# Shaping a minibinder for an HTH-type transcriptional regulator

A tryptophan, with the largest side chain in the standard set, sits in a helix of the target site among greasy and charged neighbours. The target is an HTH-type transcriptional regulator from the Bacteroidota/Chlorobiota group, possibly just one domain of it. The binder has 90 residues and three helices.

Target: MASHWGINRTMAQIHALLYATAQPLDTDEIMERLQISRGNANMNLRGLVDWNLVRKTHQSGSRKDYFVAEQDVWTITTTIIEERQRREIKPVQEALDGVAHDLRAHAEAVDADAALADRVEALVEIMEVFDGFTQALLPLVRGRNTEKVRRVTRFASKLRRPREEG

Starting binder: DDDDDDEDDIELAVLLLEMFDGFYGIISNLNDNIPTVIKFVEDILGALSELLDKFTEDDDVDEDVIEIIKLFIKFWGAILKIAKKYKKKQ

Structure prediction before any mutation:
């Protein structure tokens, strides 16, 4: 799966390592296991902390910074969805709204502009439906519904690739 | 036992993120590949309808889970209507 969550490859590798280990690692251990430079590790660890997917911690008797990944899958999932929405979706919605407004203002002059305006307006409509869906979904996934979502997991394995080209 | 729950949770989380990735792909392909988008969404809706039927007959499934599935069906149904409207305008 080549899913892009707005996280680069090294950041995803560091996150996967910390999540799978489920215990604090310092920067040197991360560098050694992934064979990356200190600068690369530090930059990506800062990114992971900024995303709230990883937190800094320290152990008694050590001055080193240790890092531990969030272990709650539903917190990870909602965090990724919210950050992608903030970083990628909201700016696109704002840009499309502006373009749709400008195209409607010029549509009477050129038929091609009217067809483009119709396409941009459909994209805005789709994005609004997505935003409404996200607002309805996130509370159900968070907090008190974690156990109920787990029951769906066993049956949802059939849904995992509902469409296949081939 | 707890390991089974963790694996199931990860699988559902991946499915949710794949659904969001599918949405992004629709945005990319709506201008160029409308029939492909429509077929993709119809396949998703078919799979969700089958899942809803199974969970509605299962007394152990909580109503909140059924509501999540209904939200997915409502979302993808709305996307399908928009995509079909644009196909006809071409």
């Amino acid at each position: 799966m080549a899913s892009h969550w707005g996280i680069n490859r090294t950041m995803a590798q560091i996150h996967a390592l910390l999540y799978a280990t489920a215990q604090p690692l310092d920067t040197d251990e991360i560098m050694e296991r992934l064979q990356i430079s200190r600068g690369n590790a530090n930059m990506n660890l800062r990114g992971l902390v900024d995303w709230n997917l990883v937190r800094k911690t320290h152990q008694s008797g050590s001055r080193k910074d240790y890092f531990v990944a969030e272990q709650d899958v539903w917190t990870i999932t909602t965090t990724i969805i919210e950050e992608r929405q903030r970083r990628e979706i909201k700016p696109v919605q704002e840009a499309l709204d502006g373009v749709a407004h400008d195209l409607r203002a010029h549509a009477e002059a050129v038929d091609a502009d009217a067809a483009l305006a119709d396409r941009v307006e459909a994209l805005v409509e789709i994005m609004e439906v997505f935003d409404g869906f996200t607002q309805a979904l996130l509370p159900l996934v968070r907090g008190r519904n974690t156990e109920k979502v787990r029951r769906v997991t066993r049956f949802a394995s059939k849904l995992r690739r509902p469409r296949e080209e081939g | 036992d707890d390991d089974d729950d963790d694996e199931d949770d990860i699988e559902l989380a991946v499915l949710l993120l794949e659904m969001f990735d599918g949405f992004y792909g629709i945005i990319s392909n709506l201008n160029d590949n409308i029939p492909t988008v429509i077929k993709f969404v119809e396949d998703i809706l078919g799979a969700l309808s089958e899942l809803l039927d199974k969970f509605t007959e299962d007394d152990d499934v909580d109503e909140d889970v059924i509501e999540i599935i209904k939200l997915f069906i409502k979302f993808w149904g709305a996307i399908l209507k928009i995509a079909k409207k644009y196909k006809k305008k071409q």

Every structure and binding verdict here is a prediction, untested by experiment. Each design makes substitutions in the binder and is compared with the working design, the best so far.

## The core of the interface

Q: What does p.Tyr24Leu do in helix 1?

A: It is predicted to improve binding, and gives the new working design. The starting binder has no reliable placement, whereas this one settles with Leu24 against the target's Ile89. A smaller, purely hydrocarbon side chain probably suits that aliphatic partner better than tyrosine does.

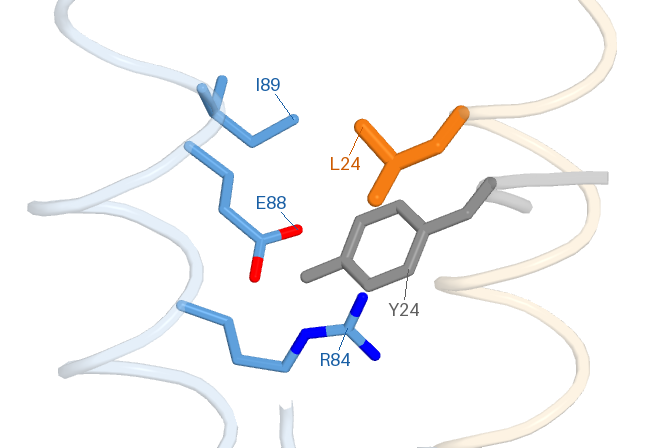
Close-up of p.Tyr24Leu, with the old side chain gray, the new one orange, and target Arg84, Glu88 and Ile89 blue. Only one of the repeated predictions is pictured each time, with dashes for its possible hydrogen bonds; only those that persist from model to model count as bonds in the text.

Q: How does the binder fare with p.Phe20Tyr in helix 1 and p.Lys54Val in helix 2?

A: The pair is predicted to impair binding and is dropped. Binder Phe20 rests against target Ile81, Arg84, Ile89 and Phe130. Tyr20 hydrogen-bonds to target Thr134 but leaves Arg84 and Ile89, and the binder moves, breaking its Asp9 salt bridge to target Arg144. Accommodating the hydroxyl may cost more than it earns, though position 54, which has no lasting contact either way, could also matter.

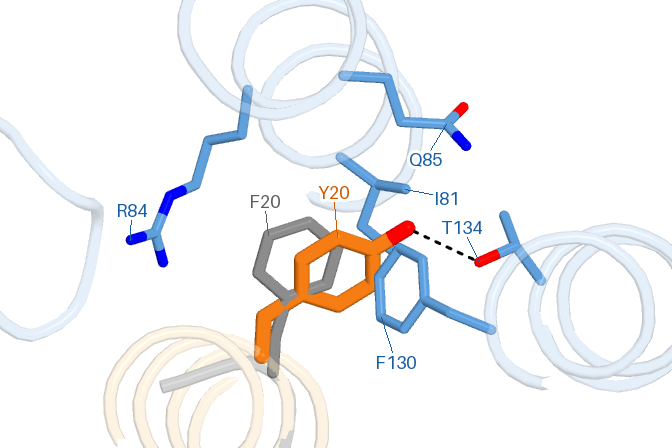
p.Phe20Tyr near target Ile81, Arg84, Gln85, Phe130 and Thr134, with the old binder overlaid on the new pose.

Q: What follows from p.Ala78Ser and p.Ile82Leu, both in helix 3?

A: Together they are predicted to impair binding severely, so neither stays. Binder Ala78 normally meets target Val129, while Ile82 lies against target Ala122, Glu125 and Ile126. The variant cannot be placed reliably. Serine brings a hydroxyl to a greasy contact and leucine moves the side chain's branch point outward; either might spoil the fit.

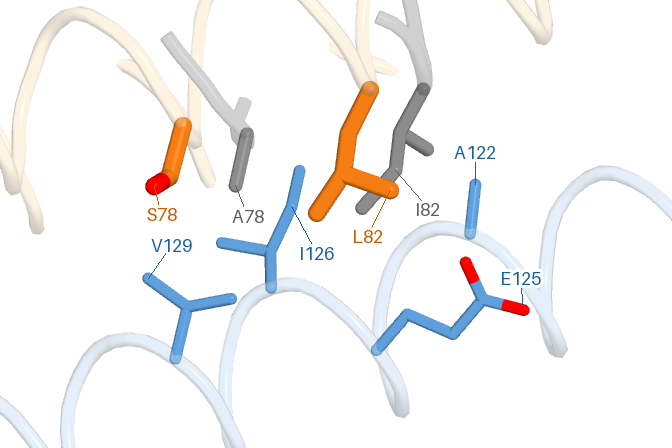
p.Ile82Leu and p.Ala78Ser with target Ala122, Glu125, Ile126 and Val129.

Q: What happens when helix 1 takes p.Leu12Phe and p.Leu17His?

A: This design is predicted to improve binding, and both substitutions are kept. Binder residue 12 trades target Trp74 for Val141. His17 retains leucine's contact with target Ile80 and adds hydrogen bonds to Arg84 and the Trp51 backbone, plausibly because its ring can both pack and bond. As the binder repositions, its Met19 reaches target Phe130 and Phe133, and its Ile27 reaches target Leu123. The credit cannot be divided.

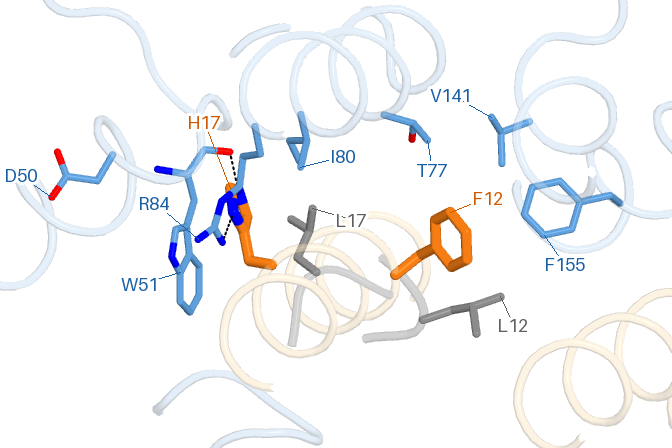
p.Leu17His and p.Leu12Phe near target Trp51, Ile80, Arg84 and Val141, with the old binder overlaid on the new pose.

## The aromatic positions and the acidic tip

Q: What comes of p.Asp5Gln and p.Phe20Asp in helix 1, with p.Phe75Ala in helix 3?

A: The trio is predicted to impair binding heavily and is discarded. No trustworthy complex emerges. Binder Asp5 has no regular partner, so suspicion falls on the other changes. Aspartate puts a charge where Phe20 meets target Ile81, Ile89 and Phe130, and alanine is probably too short to cover target Val129, Phe130 and Phe133 as Phe75 does.

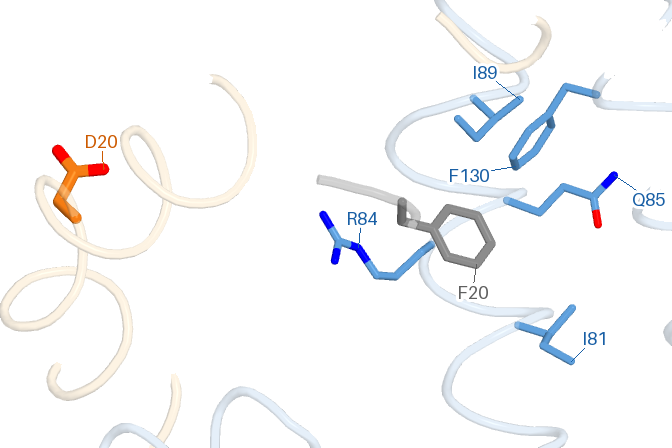
p.Phe20Asp overlaid on the earlier pose, near target Ile81, Arg84, Gln85, Ile89 and Phe130.

Q: And p.Glu18Asn in helix 1 with p.Tyr86Asp in helix 3?

A: They are predicted to impair binding greatly, leaving the working design unchanged. Binder Glu18 touches target His4, and Tyr86 lies across target Asp118, Arg119 and Ala122. The variant has no dependable placement. Aspartate offers little of tyrosine's reach and may repel target Asp118, although Asn18 could share the blame.

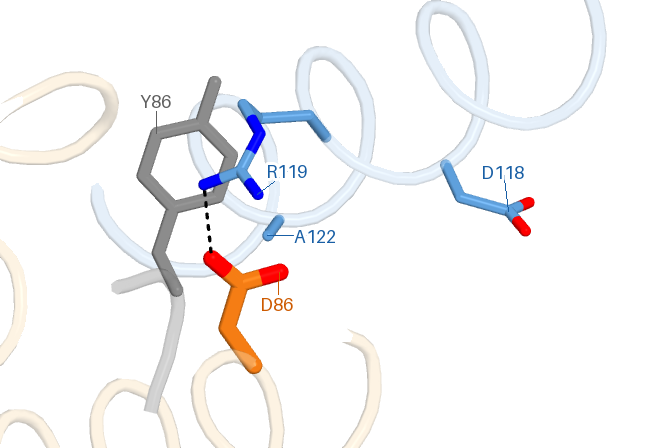
p.Tyr86Asp with target Asp118, Arg119 and Ala122.

Q: Does p.Asp9Glu, in the acidic tip of helix 1, make a difference?

A: It is predicted to leave binding about the same and is not adopted. Binder Asp9 touches target Val73, whereas the longer Glu9 forms salt bridges with target Arg151 and Arg154 in a shifted complex. These attractive contacts bring no net gain, perhaps because exposed charges are already well served by water.

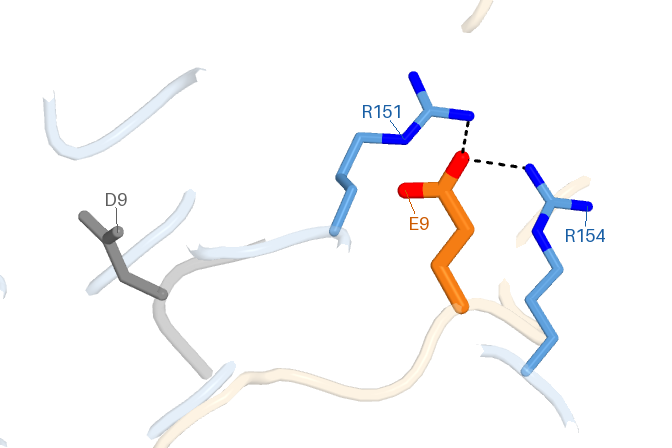
p.Asp9Glu near target Arg151 and Arg154, with the old binder overlaid on the new pose.

Q: What is the effect of p.Phe23Glu in helix 1 and p.Leu71Ile in helix 3?

A: The combination is predicted to impair binding sharply and is set aside. Binder Phe23 nestles among target Ile89, Ile126, Met127 and Phe130, while Leu71 meets target Phe133, Ala136 and Leu137. The variant finds no convincing position. Burying glutamate among nonpolar residues is the likelier problem, but isoleucine's different shape may contribute.

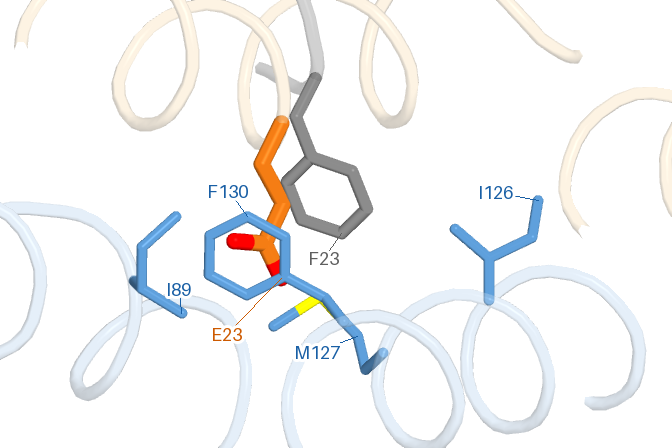
p.Phe23Glu overlaid on the earlier pose, near target Ile89, Ile126, Met127 and Phe130.

Q: What about p.Glu11Asn and p.Phe23Tyr in helix 1, with p.Phe40Leu in helix 2?

A: This set is predicted to impair binding severely and is not kept. Its placement is uncertain. Binder Glu11 and Phe40 have no persistent target partners, which points toward position 23, where even an added hydroxyl may be unwelcome in the greasy pocket. Losing Phe40 could also disturb the binder's own fold.

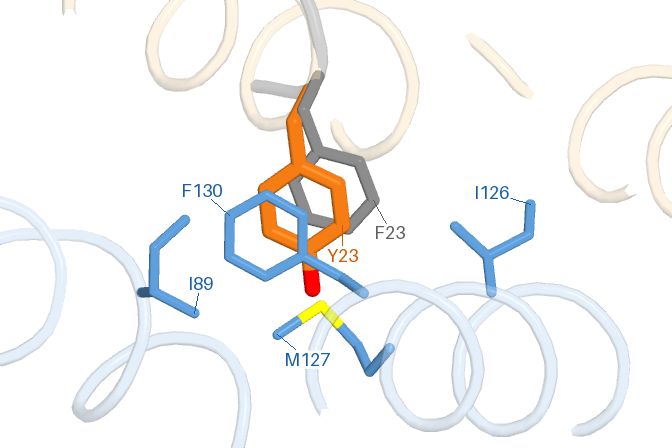
p.Phe23Tyr overlaid on the earlier pose, near target Ile89, Ile126, Met127 and Phe130.

## Helix 3 and its neighbours

Q: What does p.Lys89Ala do near the binder's C-terminus?

A: It is predicted to impair binding, so lysine stays. Binder Lys89 touches target Asp118 and forms a salt bridge with Glu121; alanine reaches neither. The binder slides, its Tyr86 leaving target Asp118 while its Asp9 and Ile10 gain target Tyr19. This lone substitution suggests that a long, positive side chain helps secure the acidic edge of the site.

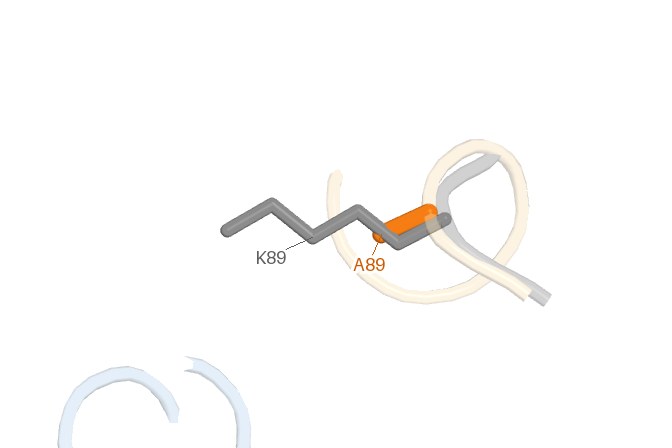
p.Lys89Ala with the old binder overlaid on the new pose and no target residue close enough to draw.

Q: How do p.Glu7Asp and p.Phe23Asn in helix 1 fare alongside p.Leu48His in helix 2?

A: They are predicted to impair binding drastically, and all are dropped. The complex is again unresolved. Binder Glu7 and Leu48 lack stable target contacts, while asparagine is probably too small and polar to replace Phe23. Each more polar replacement at 23 accompanies a large loss, though none is tested alone.

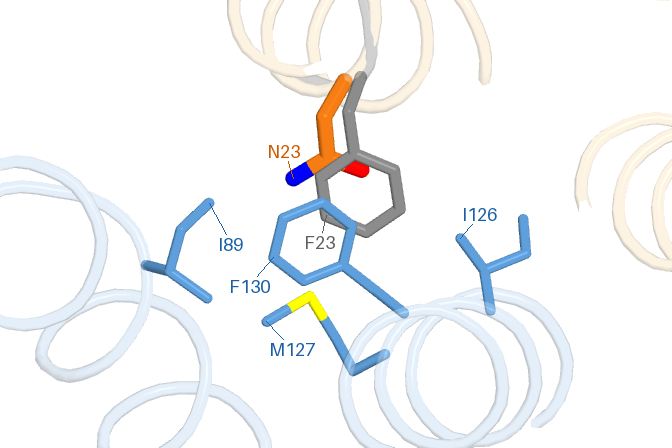
p.Phe23Asn overlaid on the earlier pose, near target Ile89, Ile126, Met127 and Phe130.

Q: What results from p.Ala13Ile in helix 1, with p.Ile82Val and p.Ala83Ile in helix 3?

A: These substitutions are predicted to improve binding, and all enter the working design. Binder Ala13 only grazes target Leu53 and Ile80, whereas the larger Ile13 rests against target His15 and Ile76. Val82 preserves contact with target Ala122, Glu125 and Ile126, perhaps because it branches near the backbone as isoleucine does. Ile83, unlike alanine, just reaches target Ile126. The binder also moves, bringing its Asp9 and Ile10 to target Tyr19, so no single change can claim the gain.

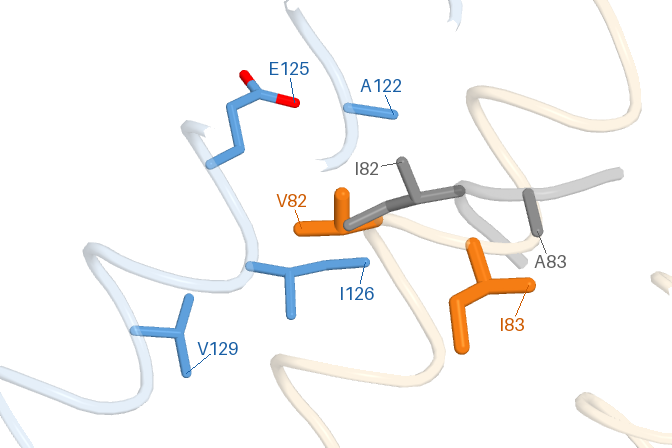
p.Ile82Val and p.Ala83Ile with target Ala122, Glu125, Ile126 and Val129.

Q: What happens with p.Leu16Val in helix 1 and p.Phe75Leu in helix 3?

A: The pair is predicted to improve binding and is carried forward. Binder Val16 only brushes target Thr77, Ile80 and Ile81, which leucine contacts more fully. Leu75 still covers target Val129, Phe130 and Phe133, so a ring seems unnecessary there. Elsewhere, binder Asp6 and Asp9 gain salt bridges to target Arg151, while binder Ile79 leaves target Ile126 and Val129. Slimmer side chains may let the helices seat better, but the local contacts alone do not explain the gain.

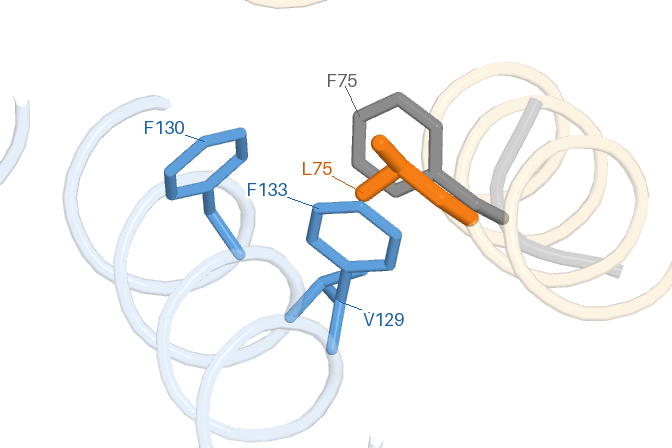
p.Phe75Leu with target Val129, Phe130 and Phe133.

## The charged rim

Q: What do p.Asp62Glu, in the loop before helix 3, and p.Tyr86Phe, within that helix, do together?

A: They are predicted to impair binding greatly and are rejected. Binder Asp62 forms a salt bridge with target Arg144, but Glu62 merely skims target Lys148 and Arg151. The binder shifts, and its Asp6 and Asp9 lose Arg151. Phe86 keeps tyrosine's partners, target Asp118, Arg119 and Ala122, so the contacts reveal no role for the missing hydroxyl.

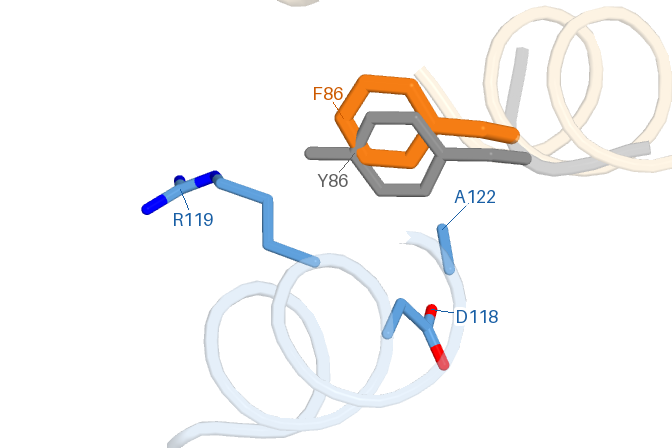
p.Tyr86Phe with target Asp118, Arg119 and Ala122.

Q: What if p.Asp62Glu comes instead with p.Ile34Thr in helix 2?

A: This design is predicted to impair binding, less severely, and is also dropped. Binder residue 34 stays clear of the target in both forms. Glu62 exchanges target Arg144 for a salt bridge with Lys148, and the binder's links to target Arg151 vanish again as it moves. The repetition suggests that aspartate's shorter reach suits this loop, though neither design isolates it.

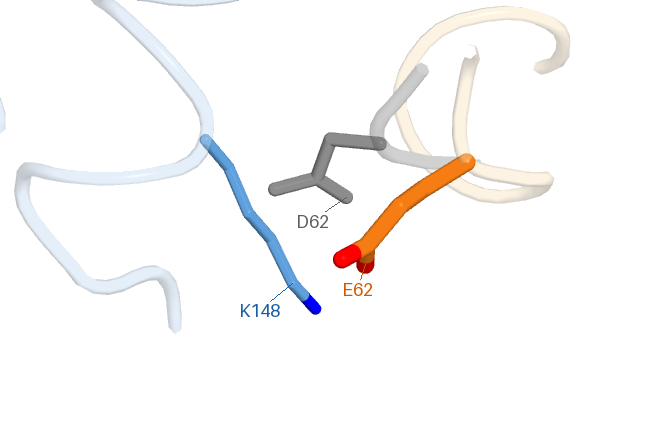
p.Asp62Glu near target Lys148, with the old binder overlaid on the new pose.

Q: How does helix 1 respond to p.Glu7Lys and p.Asp21Glu?

A: The substitutions are predicted to impair binding, and the working design stands. Binder Lys7 loses glutamate's contact with target Ala156. Glu21 keeps the salt bridge to target Arg84 but carries its charge close to target Glu88. Binder Asp6 and Asp9 lose target Arg151, although Asp9 picks up Arg150. Repulsion at 21 and a less acidic tip are both plausible causes.

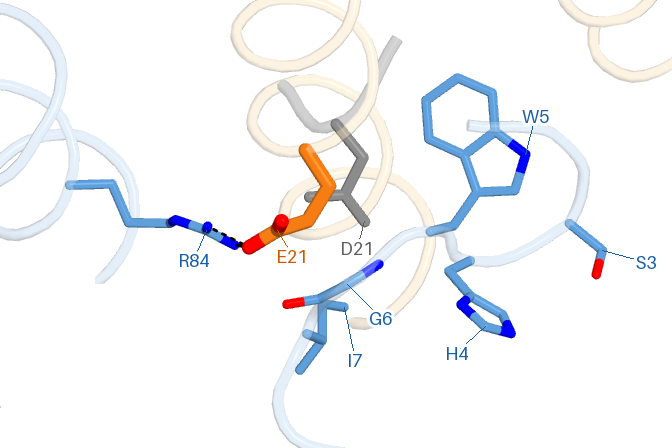
p.Asp21Glu with target Ser3, His4, Trp5, Gly6, Ile7 and Arg84.

## The assembled interface

The best design carries p.Leu12Phe, p.Ala13Ile, p.Leu16Val, p.Leu17His, p.Tyr24Leu, p.Phe75Leu, p.Ile82Val and p.Ala83Ile. It is predicted to bind far better than the starting binder, with a confidently modelled interface.

Final binder: DDDDDDEDDIEFIVLVHEMFDGFLGIISNLNDNIPTVIKFVEDILGALSELLDKFTEDDDVDEDVIEIIKLFIKLWGAILKVIKKYKKKQ

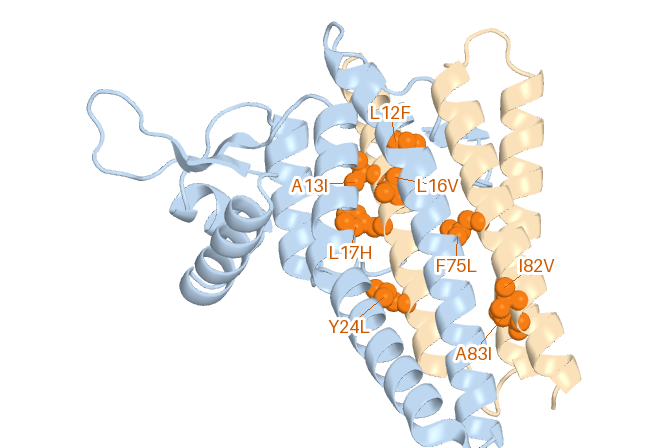
The whole final complex, with the target pale blue, the binder pale orange, and side chains that differ from the start as orange spheres.

The predictions favor a hydrophobic core. Binder Phe20, Phe23, Leu24 and Ile27 cover the target patch around Ile81, Ile89, Leu123, Ile126 and Phe130. Binder Leu71, Leu75, Ala78 and Val82 follow the target helix from Leu137 back to Ala122. Target Trp74 ends up against binder Phe12, Val65 and Ile68, while binder Ile13 meets target Val73 and Ile76. Fit appears to matter more than bulk, since valine serves at 16 and 82, and leucine at 75.

Around that core, the predictions favor matched polar partners: binder Asp6 and Asp9 for target Arg151, His17 and Asp21 for target Arg84, Asp62 for target Arg144, and Lys89 for target Glu121, with binder Tyr86 alongside target Asp118 and Arg119.

They disfavor removing the binder's Lys89. On the less certain evidence of combined substitutions, they also disfavor polar groups at binder positions 20, 23 and 78, alanine at 75, leucine at 82, replacing Tyr86, a positive charge at 7, and longer acids at 21 or 62.